# Side-chain replacements in a minibinder against a Chloroflexota mRNA interferase

The target is an mRNA interferase from a Chloroflexota bacterium.

Target sequence: MKRGEIYFANLDPTQGSEQRGVRPVLVVQRNEISEFTRTVVVVPFTASQVEKYRQLPSGVYVAKGVGGLREESVALCHQIRTVDRARLLNLIGELPTDVMDEIEAAMAFTLEIDLIDED

Starting binder sequence: NNPMSKEEKRRRAEKKIAFIMLLREFRAAIHEGDLEKAKEVYEEMRERFPGFKRFLRRMERKIKELEAQ

All structures and outcomes described here are computed predictions, and none has been checked by experiment.

1. With I17L/R57Y/R58Y, the predicted interface is far less stable than that of the starting design, which is kept. In the starting binder, I17 on helix 1 rests against target P57 and F109. On helix 3, R58 forms a salt bridge with target D101, while R57 makes no lasting contact. Tyrosine cannot supply arginine's positive charge, which may matter, but the candidate has no reliable pose in which to examine the replacements separately.

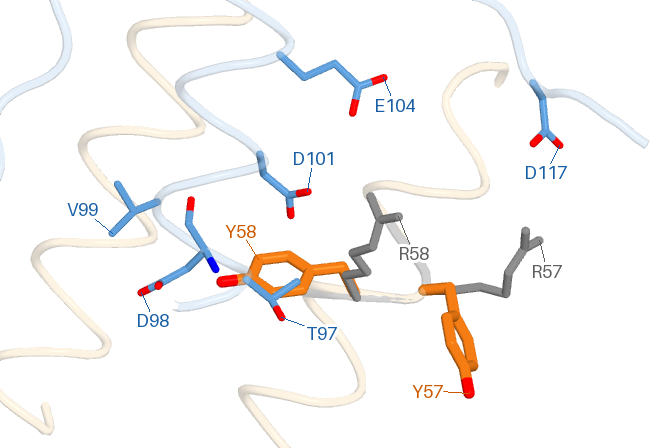
R58Y and R57Y are laid onto the earlier design's pose near target T97, D101 and E104, with old side chains gray, new ones orange and target residues blue. These views use one predicted model apiece and draw its polar contacts as dashes; the discussion ignores those that don't recur across predictions.

2. Predicted binding after I17L/L23I/R24Q is much worse than that of the starting design, and the candidate cannot be placed with confidence. On binder helix 1, L23 lies against target E102, and R24 hydrogen-bonds to the backbone of target R54, L56 and G59. Glutamine is shorter and uncharged and may be unable to span these sites, although the other replacements could also contribute.

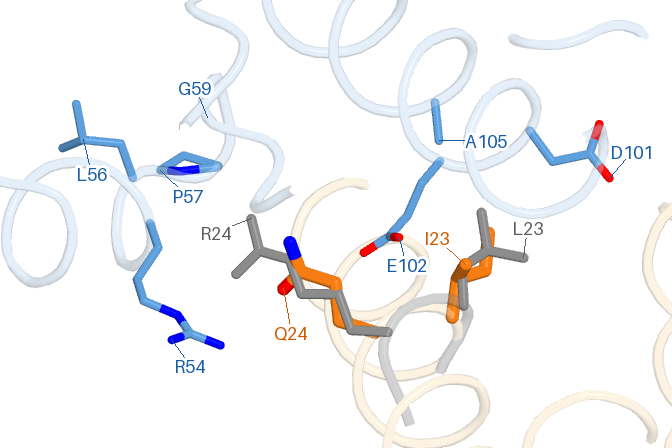
R24Q and L23I are shown with target R54, L56, G59 and E102.

3. The K16L/F52Y candidate is expected to engage the target more strongly and becomes the best design so far. On helix 1, binder L16 gives up lysine's salt bridge to target D114, but keeps the contact with F109 and adds A108, a nonpolar pair suited to leucine. In the binder's loop, Y52 extends phenylalanine's contact with target L115 to I116. Binder R58 also gains a salt bridge to target E104. Broader hydrophobic contact is a plausible explanation, though neither replacement can be credited alone.

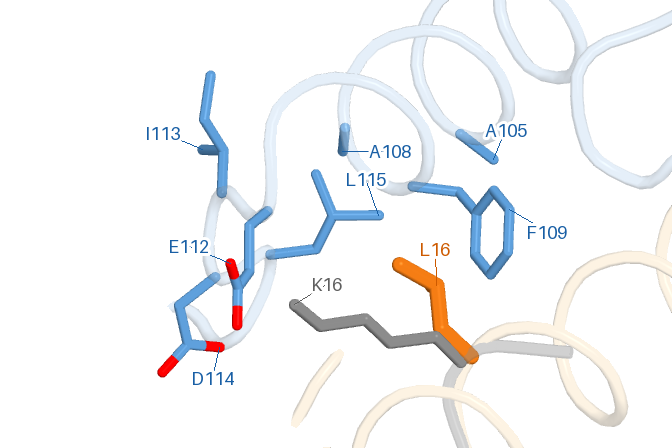
K16L is shown with target A108, F109 and D114.

4. I20T/F55M is predicted to be highly unfavorable for binding and is discarded. In the starting complex, binder I20 on helix 1 sits against target P57, A105 and F109, and F55 on helix 3 lies across target D101, E104 and L115. Threonine brings a hydroxyl into nonpolar surroundings, and methionine exchanges a rigid ring for a flexible chain. Either could account for the lack of a dependable pose.

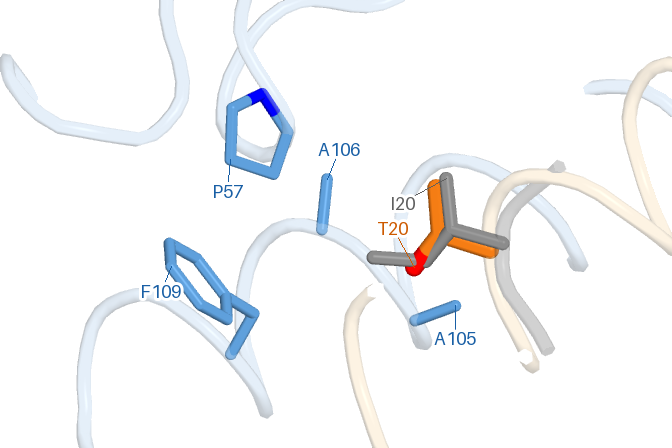
I20T is shown with target P57, A105 and F109.

5. It would seem from the prediction that M45A/G51E leaves affinity higher, so both replacements are carried forward. Binder position 45, on helix 2, has no persistent target contact before or after. In the loop, G51 makes a backbone hydrogen bond with target D117, whereas E51 leans against I116. Binder L16 picks up target L115, while F19 loses target A105 and K53 loses D117. These mixed changes do not clearly explain the gain.

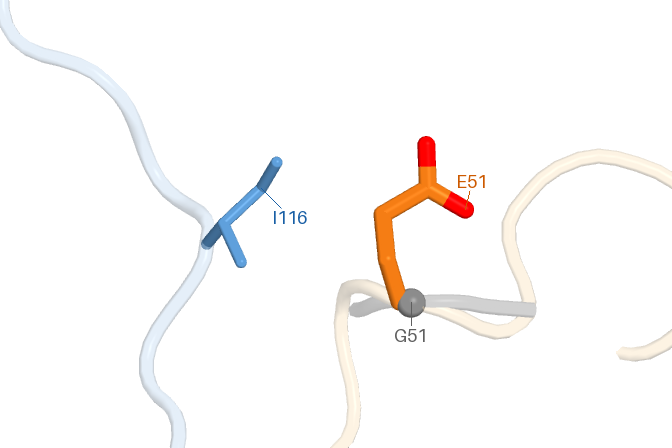
G51E is shown with target I116.

6. Against the best design so far, I20L/L23Y/R54H loses heavily on predicted affinity, and no convincing complex emerges. Binder I20 and L23 normally meet target A105 and E102, respectively, and binder R54 on helix 3 forms salt bridges with target E104 and D117. Histidine is shorter and mostly neutral, a poor substitute beside these acids. The altered shapes on helix 1 may add to the loss.

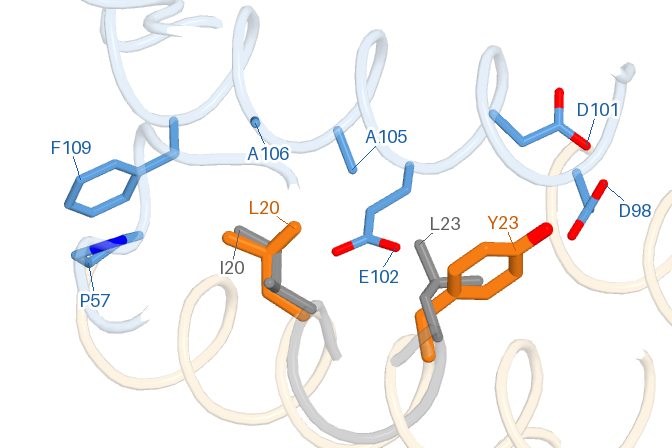
I20L and L23Y are shown with target P57, E102, A105 and F109.

7. The modelled interface after K15R/I17V/M21L is plausibly more stable, making this the best design so far. All three positions lie on binder helix 1, but 15 and 21 make no regular target contact in either form. V17 retains isoleucine's contacts with target P57 and F109, so a smaller branched side chain appears sufficient. Binder R12 gains target I116, while L16 loses target L115 and L23 loses E102. The contacts leave the source of the improvement unclear.

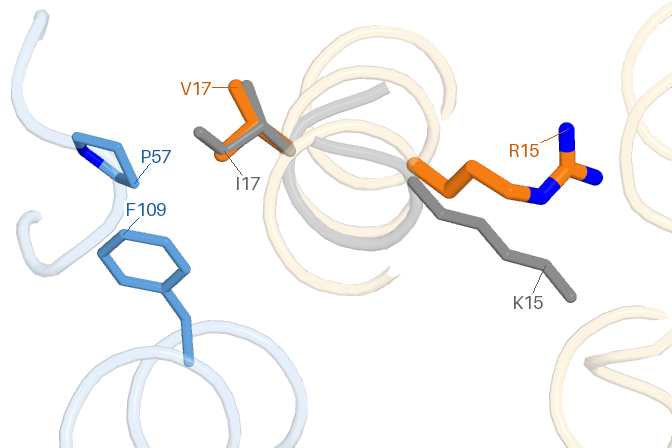
I17V and K15R are shown with target P57 and F109.

8. Binding after R27L is computed to be far worse than that of the best design so far. Binder R27, on helix 1, hydrogen-bonds to the backbone of target Y61, lies along D98 and V99, and forms a salt bridge with E102. Leucine can make neither polar interaction, and it has a different shape. With the candidate's position on the target uncertain, the contacts cannot show which difference matters.

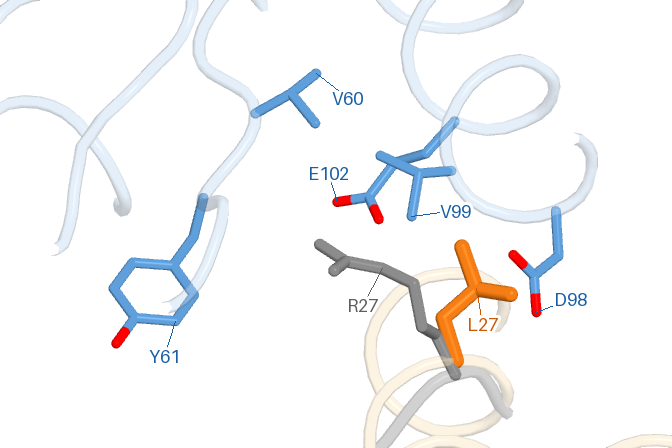
R27L is shown with target Y61, D98, V99 and E102.

9. The R27V candidate is predicted to engage the target more strongly and becomes the best design so far. Valine also gives up the hydrogen bond and salt bridge, yet it nestles against target D98 and E102, and binder L23 now contacts target D101 and E102. Loss of charge alone therefore cannot explain the leucine result. Compact valine probably fits against this target helix where the longer leucine does not.

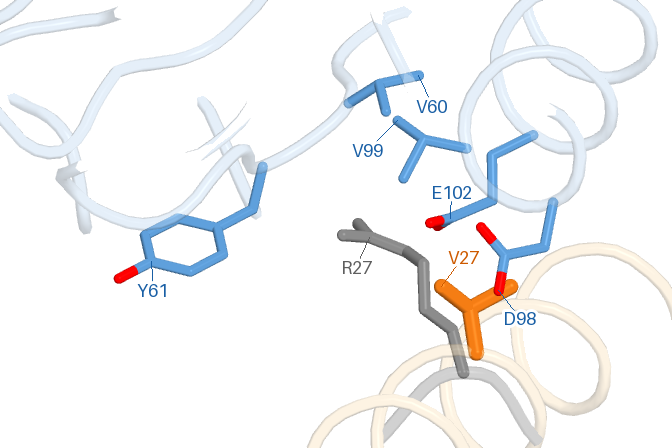
R27V is shown with target Y61, D98, V99 and E102.

10. I20V/R54Q is strongly unfavorable for predicted binding and is not kept. Binder V20 still touches target A105, as isoleucine does. Binder Q54, however, only grazes target D117 and loses arginine's salt bridges to E104 and D117. Binder R24 gains a salt bridge to target E102, and L23 loses D101. The missing charge at binder position 54 is a likely cause, but the smaller valine may share responsibility.

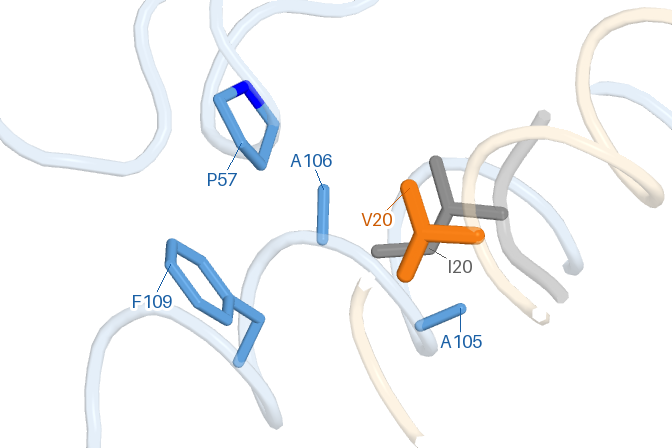
I20V is shown with target P57, A105 and F109.

11. Y52F/R58H would seem to leave the computed affinity lower, so the best design so far stands. Binder F52 keeps target L115 but loses I116. Binder H58 touches and hydrogen-bonds to target D101, in place of arginine's salt bridges to D101 and E104. Each replacement reaches less of the target, which may explain their joint cost.

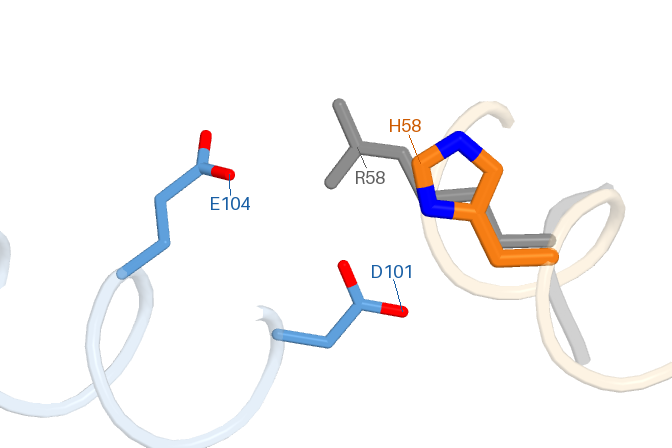
R58H is shown with target D101 and E104.

12. Against the best design so far, I20F/R54Y loses by a wide margin on predicted affinity. Phenylalanine may crowd target A105, where binder I20 sits, and tyrosine removes the positive charge that binder R54 offers to target E104 and D117. Both explanations remain inferences, since the candidate adopts no trustworthy pose.

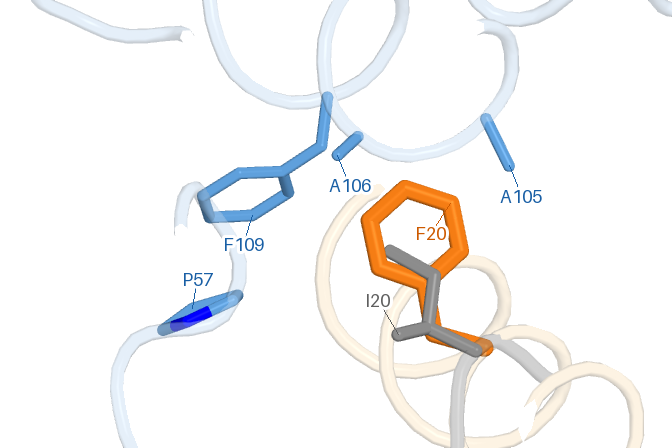
I20F is shown with target P57, A105 and F109.

13. After H31Y, the predicted interface is plausibly less stable, and histidine is retained. Binder H31, on helix 1, rests against target D98 and hydrogen-bonds to it. The larger tyrosine instead contacts target A63 and V66. This new nonpolar contact apparently does not repay the loss of the polar one.

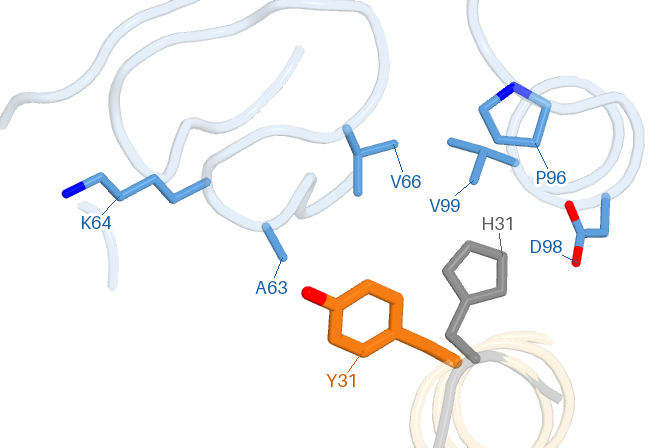
H31Y is shown with target A63, V66 and D98.

14. Modelled binding after R24K/I30H is much worse than that of the best design so far. Binder K24 keeps the hydrogen bond to the backbone of target G59 and gains a salt bridge to E102, but loses the backbone of target R54 and L56. On the same helix, binder H30 hydrogen-bonds to target D98, which isoleucine only brushes, while H31 loses its own bond to D98. Lysine's amine probably cannot replace arginine's broad guanidinium group, though the rearrangement at D98 may also cost.

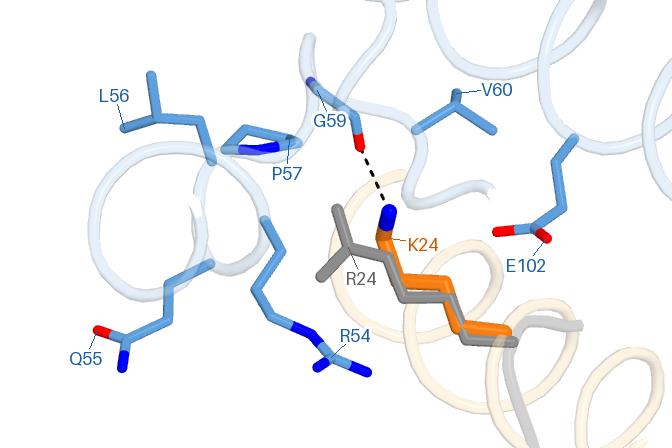
R24K is shown with target R54, L56, G59 and E102.

15. The I20M/L23Y candidate is expected to engage the target far less strongly and is set aside. Methionine removes the branching of binder I20 beside target A105, and tyrosine puts a large ring where binder L23 meets target D101 and E102. Poor fit against the target helix is plausible, but no well-defined pose is available to show it.

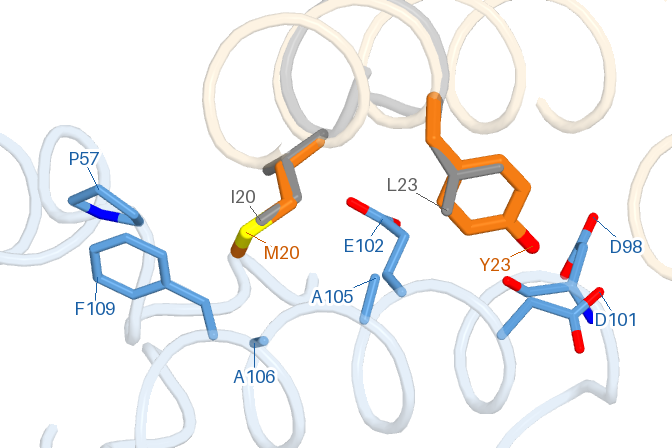
L23Y and I20M are laid onto the earlier design's pose near target D101, E102 and A105.

16. I20T is predicted to be very unfavorable for binding, so isoleucine stays. Binder T20 makes only glancing contact with target A105, against which I20 packs. This isolated replacement suggests that the site needs nonpolar bulk, and that threonine alone could account for the loss in candidate 4.

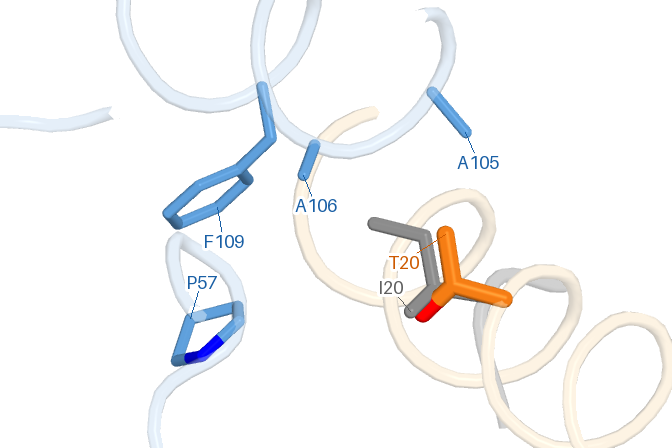
I20T is shown with target P57, A105 and F109.

The best design overall is candidate 9, which carries K15R/K16L/I17V/M21L/R27V/M45A/G51E/F52Y. It has a confidently modelled interface and is predicted to bind far better than the starting design.

Final binder sequence: NNPMSKEEKRRRAERLVAFILLLREFVAAIHEGDLEKAKEVYEEARERFPEYKRFLRRMERKIKELEAQ

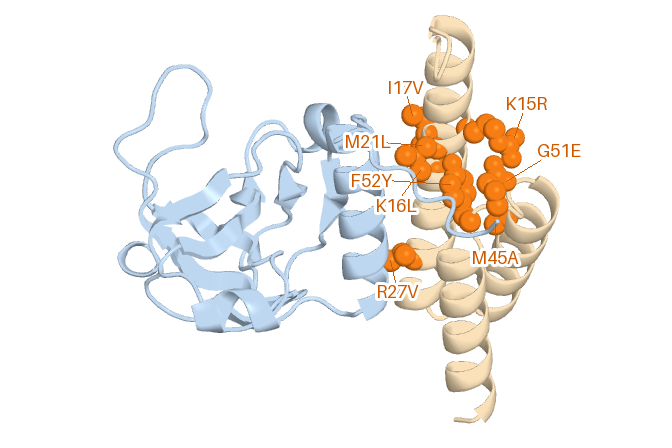
The whole final complex is shown with the target pale blue, the binder pale orange and the side chains that differ from the start as orange spheres.

Against this target, the predictions favor closely fitting nonpolar side chains along binder helix 1. L16 and V17 cover target F109, with V17 also reaching P57. I20 meets target A105, and L23 and V27 lie against the target helix around D98, D101 and E102. In the binder's loop and helix 3, aromatic Y52 and F55 cover target L115, and E51 and Y52 reach I116.

The favored polar contacts are binder R24 with the backbone of target R54, L56 and G59, and binder H31 with target D98. Binder R54 and R58 supply long, positively charged side chains for target D101, E104 and D117.

The clearest replacements to avoid are threonine at binder position 20, leucine at 27 and tyrosine at 31, each predicted to weaken binding on its own. Every other candidate that alters I20, L23, R24, R54, F55 or R58 also fares worse, though always with several replacements at once. The predictions thus favor keeping these residues, and choosing side chains for shape as well as charge, since even beside acidic target D98 and E102, valine is preferred to arginine at binder position 27.